# A nanobody against the helical face of a Clostridiaceae cation-binding protein

A lone phenylalanine is the only aromatic residue in this site, a helical surface on a cation-binding protein from Clostridiaceae. The rest of the site mixes a few aliphatic side chains with many charged and polar ones.

Target sequence: MSNIDNLVRQHVEIKNNINTLKNIISNKNLEDNSFEIAKLINTLAGKLKVHLSSEDKHLYPRLLQDDNDKIRKTAEVYNDEMKDVYSTFTDFKMKYNTKNKINDNIISFREDTRKILNILENRIKKEDLNLFPLLK

Starting nanobody (VHH): QVQLVESGGGLVQAGGSLRLSCAASGSIPNVLREGWYRQAPGKQRELVAAIILGDILGYADSVKGRFTLSRDNAKNTVYLQMNSLKPEDTAVYYCNVIGEDVYWGQGTQVTVSS

Backbone model:
Amino acid sequence: MSNIDNLVRQHVEIKNNINTLKNIISNKNLEDNSFEIAKLINTLAGKLKVHLSSEDKHLYPRLLQDDNDKIRKTAEVYNDEMKDVYSTFTDFKMKYNTKNKINDNIISFREDTRKILNILENRIKKEDLNLFPLLK
Amino acid sequence: QVQLVESGGGLVQAGGSLRLSCAASGSIPNVLREGWYRQAPGKQRELVAAIILGDILGYADSVKGRFTLSRDNAKNTVYLQMNSLKPEDTAVYYCNVIGEDVYWGQGTQVTVSS
């Protein structure tokens, strides 16, 4: 009950972080803002890790044990997908984990960041629409 | 709907080679990761090899040095070259693309006999 409210709150916080990053990536000089961008990326990584832990503790034990076979299989798919997306986000962070890596690769950094943010946002939306309602 | 079409599986003796292909029927926007998973009987599906963000190559430890992932952008096709095959590589191999949606192929059987 309150656990679903926490999951929804975490989604709001993650979406707000994504929107802030999208605005900076689209509208500002990346070399001049690389420190702020790196801090926001690290904050997003921490929020995602907390969110995955919350799902592992409060969402998936209930759905993976549901009597309905379709609900169990859907939960397995969403669990695996989110962990794959998070793992890829970690690879993204390692690709751009220094100021020099960002500055030497500005065009690819901007595009890769846009891609990862769009995918995270869409994944969060799919959880809100298709996964969280299964708890009710 | 975009479909992933796999080919190249089959039966091969240990030490042999196979090349798997995965062609997408259309464009998939915002691709994050594309590559290959495999599932042996009674086991969980596992990642074999992936292209991440278009240029990061990831391989499972069990296939490093033996399998090579590549992409032909003009044909929208991902290839998995599998060399020095072992009986433990026997599995159904699935093509996978993670973008705005997640796409899976139907799977292709690879069987490596001793």
């Amino acid at each position: 009950m309150s656990n679903i409210d926490n999951l929804v709150r975490q989604h709001v916080e993650i979406k707000n972080n994504i929107n802030t990053l999208k605005n900076i990536i689209s509208n500002k000089n990346l070399e001049d803002n690389s420190f702020e961008i790196a801090k926001l990326i690290n904050t997003l990584a921490g929020k995602l890790k907390v969110h995955l832990s919350s799902e592992d503790k409060h969402l998936y034990p209930r759905l993976l044990q549901d009597d309905n076979d379709k609900i169990r299989k859907t939960a397995e798919v969403y669990n695996d997908e989110m962990k794959d997306v998070y793992s890829t986000f970690t690879d993204f962070k390692m690709k751009y984990n220094t100021k020099n890596k960002i500055n030497d690769n500005i065009i690819s950094f901007r595009e890769d960041t846009r891609k990862i943010l769009n995918i995270l946002e869409n994944r969060i939306k799919k959880e809100d629409l298709n996964l969280f309602p299964l708890l009710k | 709907q975009v479909q992933l079409v796999e080919s190249g599986g089959g039966l091969v003796q240990a030490g042999g080679s196979l090349r798997l292909s995965c062609a997408a029927s259309g464009s998939i926007p915002n691709v994050l990761r594309e590559g290959w998973y495999r599932q042996a009987p009674g086991k969980q599906r596992e990642l074999v090899a992936a292209i991440i963000l278009g240029d990061i190559l990831g391989y499972a430890d069990s296939v490093k040095g033996r399998f090579t992932l590549s992409r032909d952008n003009a044909k929208n096709t991902v290839y998995l070259q599998m060399n020095s095959l072992k009986p433990e590589d026997t599995a159904v191999y699935y093509c996978n693309v993670i973008g705005e949606d997640v796409y899976w192929g139907q799977g292709t059987q690879v069987t490596v006999s001793s």

Residues are numbered sequentially along each chain, not by an antibody scheme. Every structure and outcome here comes from computation, with no affinity measured.

In the starting model, the nanobody's CDR1 loop sets Leu32 against a largely hydrophobic patch and pairs Arg33 with target Asp84, which also hydrogen-bonds to framework Tyr37. CDR2 lies near target Phe92, and CDR3 reaches target Glu81, Asn122 and Lys126. Each candidate makes one swap in the running best, initially this starting nanobody.

## CDR1 and CDR2 across the helices

Leu32→Tyr, in CDR1, is predicted to impair binding severely. The leucine nestles among target Val85, Thr88, Ile116 and Ile119, whereas the tyrosine candidate cannot be placed on the target with confidence. A long, rigid ring tipped with a hydroxyl is probably more than this patch can accommodate.

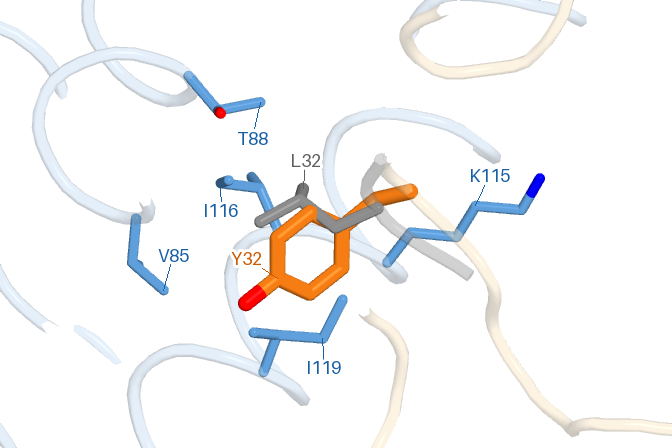
Leu32→Tyr is overlaid on the earlier design's pose, with the old side chain in gray, the new one in orange, and target Val85, Thr88, Lys115, Ile116 and Ile119 in blue. The close-ups each come from a single predicted structure, whose polar contacts are dashed; some don't hold up in repeat predictions, and the text doesn't count them.

Leu32→Thr is predicted to impair binding by a wide margin too, and yields no dependable pose. Threonine is smaller than leucine, so crowding is an unlikely cause. More plausibly, it offers the target's isoleucines less hydrocarbon and brings a hydroxyl that is costly to bury.

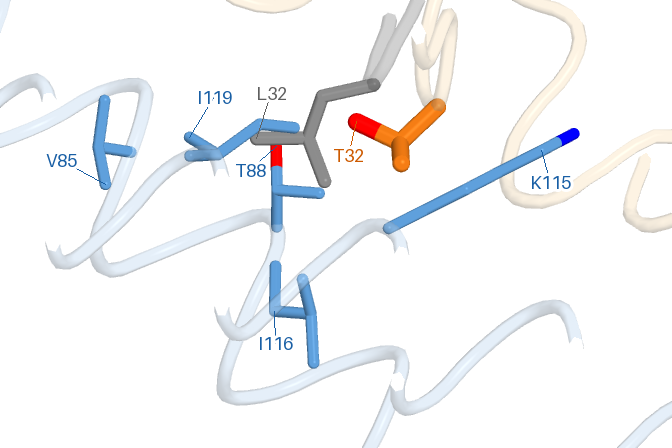
Leu32→Thr is shown beside target Val85, Thr88, Ile116 and Ile119.

In CDR2, Ile52→Leu leaves predicted binding about the same. Isoleucine rests against target Thr88 and Asp91, while leucine keeps only Asp91. Binder Arg33 picks up Thr88, with packing and a hydrogen bond, and forms a salt bridge to Asp91. Meanwhile binder Tyr37 loses its bond to target Asp84, and binder Leu53 parts from Phe92. Gains and losses appear to cancel, and Ile52 stays.

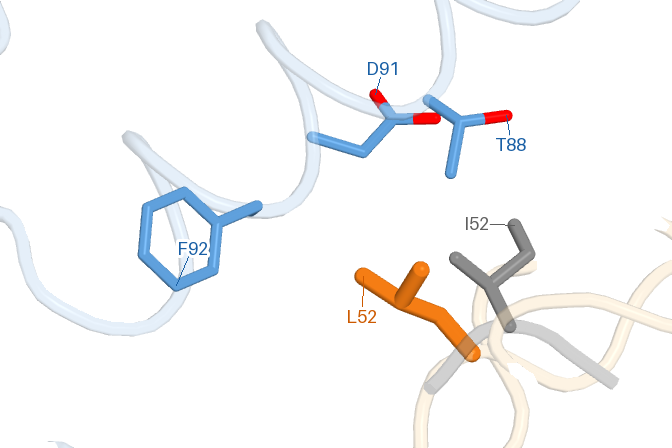
Ile52→Leu is shown with target Thr88, Asp91 and Phe92.

Back in CDR1, Leu32→His is predicted to impair binding greatly. No reliable arrangement replaces the leucine's fit against the hydrophobic patch. Histidine's flat, polar ring needs hydrogen-bond partners that valine and isoleucine side chains cannot supply, so both shape and chemistry may count against it.

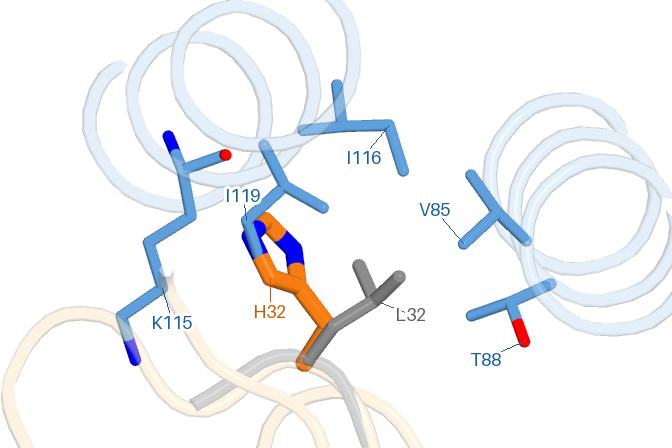
Leu32→His is laid onto the earlier design's pose, among target Val85, Thr88, Ile116 and Ile119.

At the neighboring position, Arg33→Gln is predicted to impair binding sharply. Arginine lies along target Asp84 and forms a salt bridge with it; with glutamine, the nanobody's placement becomes uncertain. Glutamine can still hydrogen-bond but is neutral, which suggests that positive charge matters beside this acidic stretch of helix.

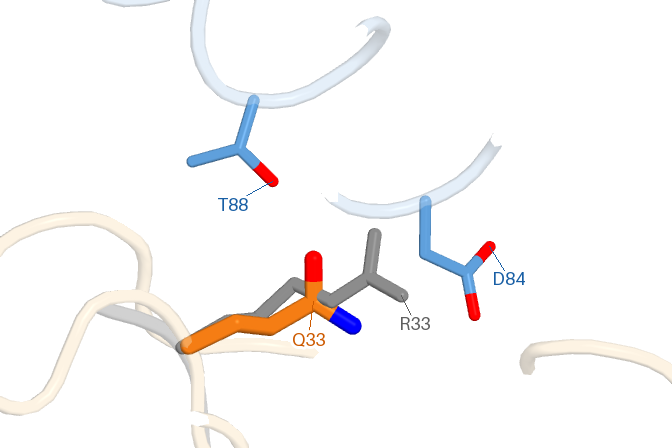
Arg33→Gln is superimposed on the earlier design's pose, near target Asp84 and Thr88.

Asp55→Trp, in CDR2, is predicted to impair binding heavily. The aspartate makes a salt bridge to target Lys95, and the tryptophan candidate has no trustworthy pose. The swap removes a complementary charge and adds a very large ring at once, so either could be responsible.

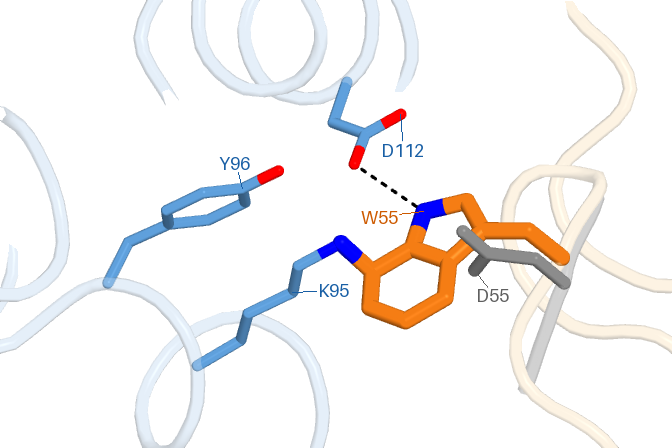
Asp55→Trp is shown with target Lys95, Tyr96 and Asp112.

With Arg33→Lys in CDR1, predicted binding is essentially unchanged. The lysine gives up arginine's salt bridge to target Asp84 and only grazes Thr88. Set beside the glutamine result, this suggests that a positive charge in the area matters more than that particular bridge. The running best keeps its arginine.

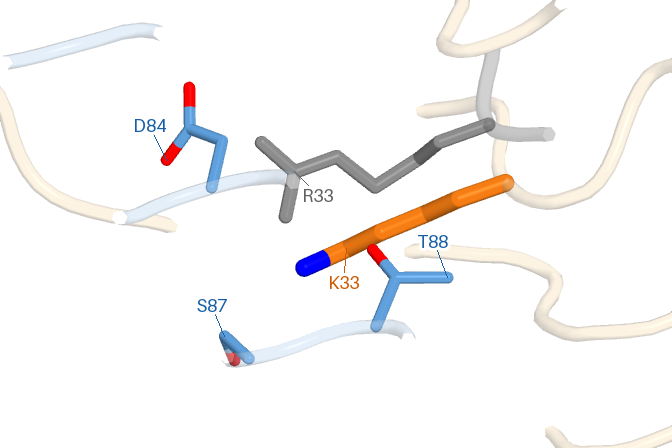
Arg33→Lys is shown near target Asp84, Ser87 and Thr88.

## CDR3 and the charged rim

Val102→Arg makes little difference to predicted binding. Valine leans on target Glu81, while arginine reaches Asp80 and forms a salt bridge with Asp84. A cation suits this acidic cluster, but the bridge from binder Asp101 to target Lys126 disappears. The rearrangement brings no net benefit and is not carried forward.

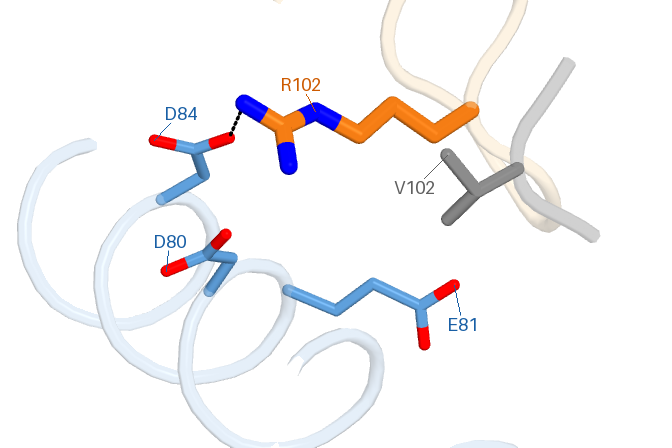
Val102→Arg is shown with target Asp80, Glu81 and Asp84.

Asp101→Pro also leaves predicted binding about level. The aspartate's salt bridge to target Lys126 goes, and proline finds no lasting partner. Next door, binder Glu100 gains packing against target Asn118 and a hydrogen bond to Asn122. Either these compensate or the bridge contributes little to begin with. Asp101 remains.

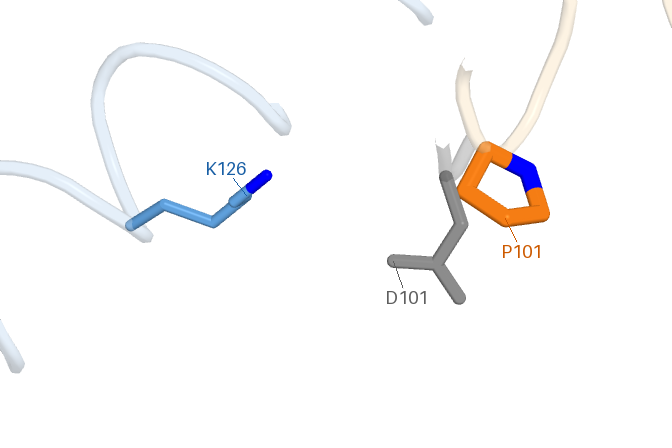
Asp101→Pro is shown opposite target Lys126.

Val102→Lys is predicted to impair binding drastically. In place of the valine's contact with target Glu81, the model offers no settled complex. Because arginine is tolerated here, neither positive charge nor the loss of valine is a sufficient reason, and the contacts leave the difference unexplained.

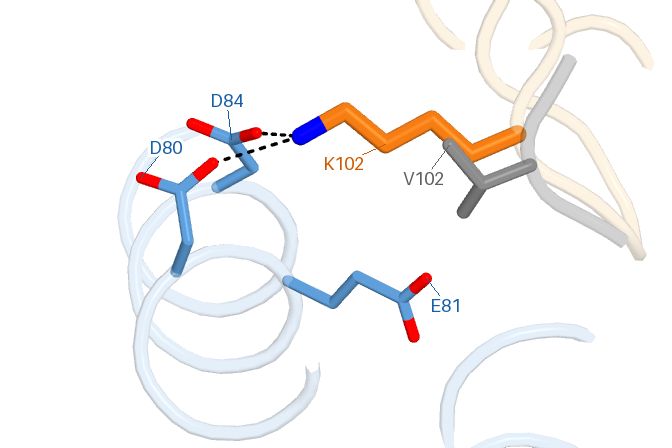
Val102→Lys is shown with target Asp80, Glu81 and Asp84.

## The patch around target Ile116 and Ile119

Leu32→Val is predicted to improve binding, and this candidate becomes the running best. Valine keeps target Thr88, Ile116 and Ile119 and exchanges Val85 for Lys115, while binder Asn30 gains a hydrogen bond to target Arg114. The shorter side chain may let CDR1 settle toward the helix bearing Arg114 and Lys115. Threonine has nearly the same shape, with a hydroxyl in place of a methyl, so their opposite outcomes point to a need for nonpolar character.

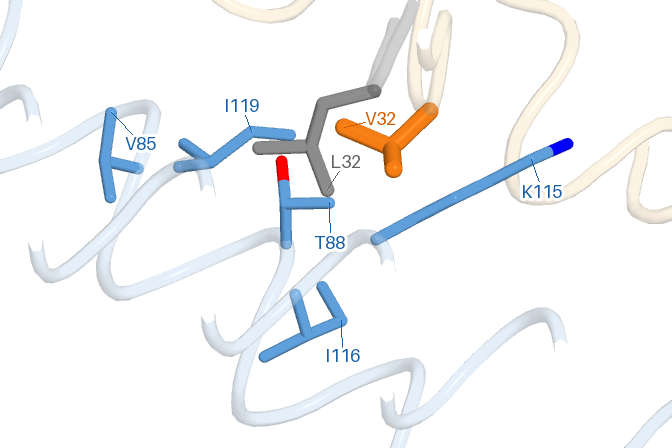
Leu32→Val is shown among target Val85, Thr88, Lys115, Ile116 and Ile119.

Val32→Glu is predicted to impair binding severely. Valine's fit against target Thr88, Lys115, Ile116 and Ile119 gives way to an uncertain pose. Although Lys115 could in principle pair with a carboxylate, stripping water from that charge beside the isoleucines probably costs too much. Val32 is retained.

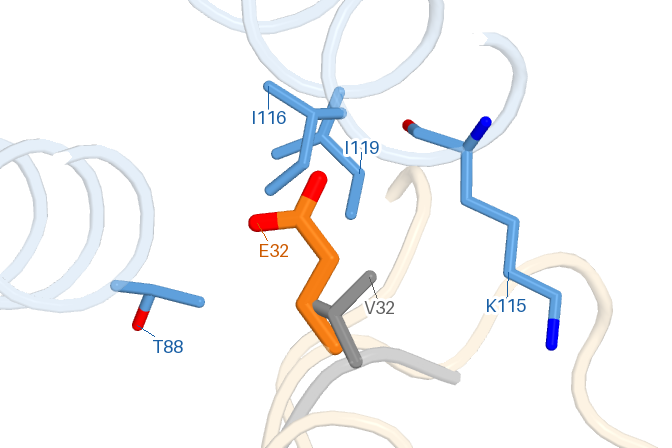
Val32→Glu is overlaid on the earlier design's pose, with target Thr88, Lys115, Ile116 and Ile119.

## Along the helix bearing target Asp112 and Arg114

Gly54→Val, in CDR2, is predicted to improve binding and joins Val32 in the running best. Glycine makes no persistent contact, whereas valine lies against target Ser108, Glu111 and Asp112, with a backbone hydrogen bond to Asp112. Elsewhere, binder Val31 gains a backbone hydrogen bond to target Lys115, and binder Leu53 meets target Asp91. Even charged residues offer methylene groups for packing, and valine likely fills unused space against them while restraining a flexible loop.

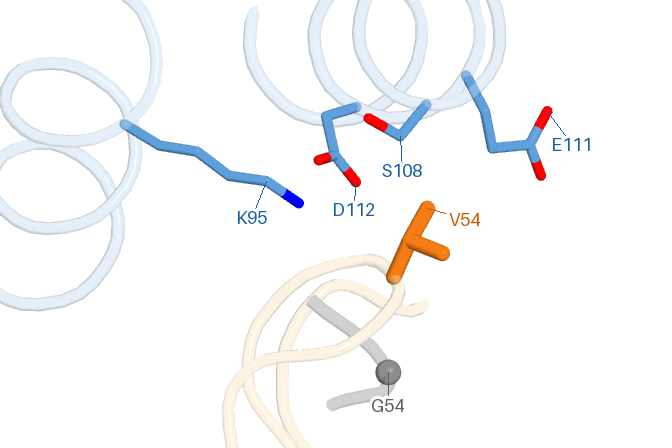
Gly54→Val is shown with target Lys95, Ser108, Glu111 and Asp112.

Predicted binding holds roughly steady with Asn30→Ser, in CDR1. Asparagine hydrogen-bonds to target Arg114 and rests on Lys115. The shorter serine loses that bond, keeps Lys115 and adds Ile119. The Arg114 bond therefore looks replaceable, perhaps because water competes well for such polar groups. Asn30 stays in the running best.

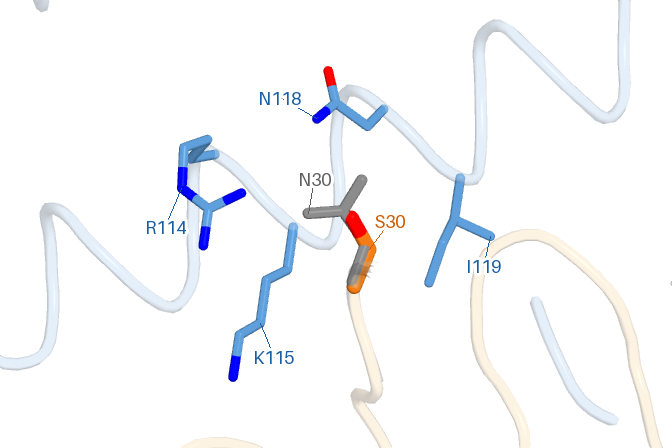
Asn30→Ser is shown near target Arg114, Lys115, Asn118 and Ile119.

## Loop contacts at target Asp91, Phe92 and Ile119

Ile52→Ser, in CDR2, is predicted to impair binding. Serine preserves the isoleucine's contact with target Asp91 and adds a hydrogen bond to it, but the surroundings shift. Binder Leu53 leaves target Asp91 and Phe92 for Lys115, and binder Val31 loses its backbone bond to Lys115. New contacts from binder Arg33 to target Asp84 and from binder Val54 to Asp91 do not make up the difference. Since leucine is tolerated at position 52, aliphatic bulk there may help support the loop.

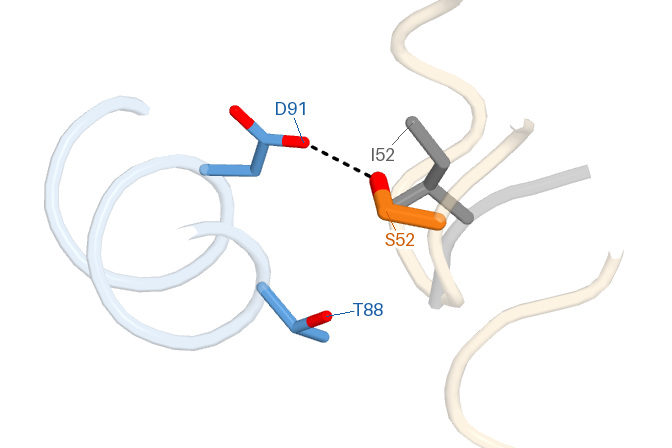
Ile52→Ser is shown beside target Thr88 and Asp91.

One residue along, Leu53→Phe is likewise predicted to impair binding. Leucine touches target Asp91, Phe92 and Asp112; the ring keeps Phe92 and Asp112, drops Asp91 and extends to Thr88 and Ile116. Binder Arg33 gains hydrogen bonds to target Thr88 and the Asp84 backbone. However, binder Val32 loses target Ile116, binder Val54 loses Ser108, and the backbone bond from binder Val31 to Lys115 goes. The ring seems to win its contacts at its neighbors' expense, and Leu53 is kept.

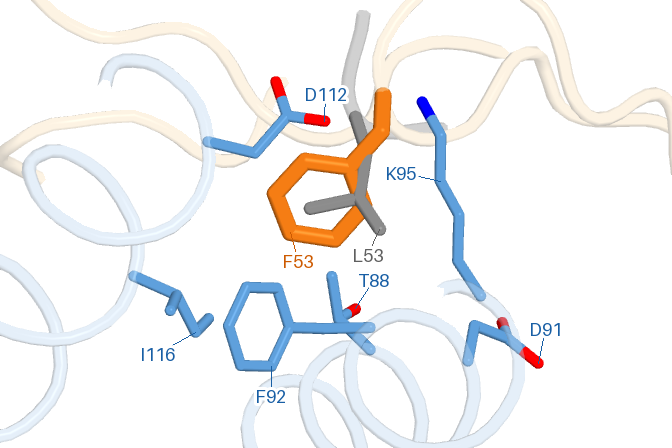
Leu53→Phe is shown among target Thr88, Asp91, Phe92, Lys95, Asp112 and Ile116.

In CDR3, Gly99→His is predicted to impair binding greatly. Glycine and histidine both merely brush target Ile119, and binder Val32 loses its contact with target Ile116. The added ring may disturb CDR1 or a backbone turn that needs glycine, but the contacts alone hardly account for so large a drop. Gly99 stays.

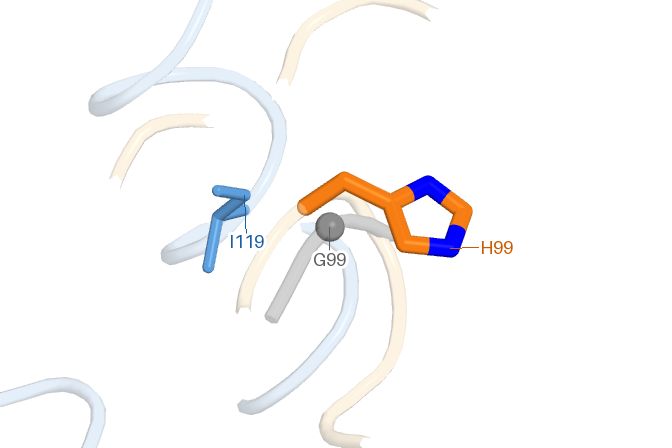
Gly99→His is shown next to target Ile119.

## The interface as a whole

The best design overall is Leu32→Val + Gly54→Val. Together these swaps are predicted to improve binding greatly over the start, although the modelled interface carries only moderate confidence.

Final sequence: QVQLVESGGGLVQAGGSLRLSCAASGSIPNVVREGWYRQAPGKQRELVAAIILVDILGYADSVKGRFTLSRDNAKNTVYLQMNSLKPEDTAVYYCNVIGEDVYWGQGTQVTVSS

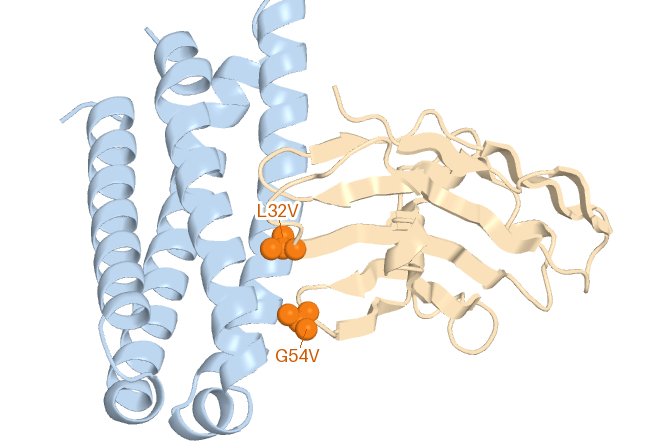
The whole complex shows the target in pale blue and the nanobody in pale orange, with the side chains from Leu32→Val + Gly54→Val as orange spheres.

The predictions favor compact aliphatic side chains at the center of this interface. Binder position 32 does best with valine against target Thr88, Lys115, Ile116 and Ile119, with leucine the runner-up. Position 54 prefers valine to glycine against target Ser108, Glu111 and Asp112. Position 53 prefers leucine to phenylalanine beside target Phe92, and position 52 accepts isoleucine or leucine next to target Asp91.

Around that center, the predictions favor arginine or lysine at binder position 33, even though Arg33 has no steady target contact in the final model. They also support keeping binder Asp55 opposite target Lys95 and glycine at position 99, though each is compared with only one bulky replacement. Binder positions 30, 101 and 102 allow some latitude, accepting serine, proline and arginine respectively, without gain.

The swaps to avoid in the binder, on these predictions, are polar, charged or aromatic side chains at 32, loss of the positive charge at 33, serine at 52, rings at 53, 55 and 99, and lysine at 102. An added hydrogen bond or salt bridge is no guarantee of better predicted binding here. The favored swaps fit a modest nonpolar side chain to the helices while leaving its neighbors' contacts intact.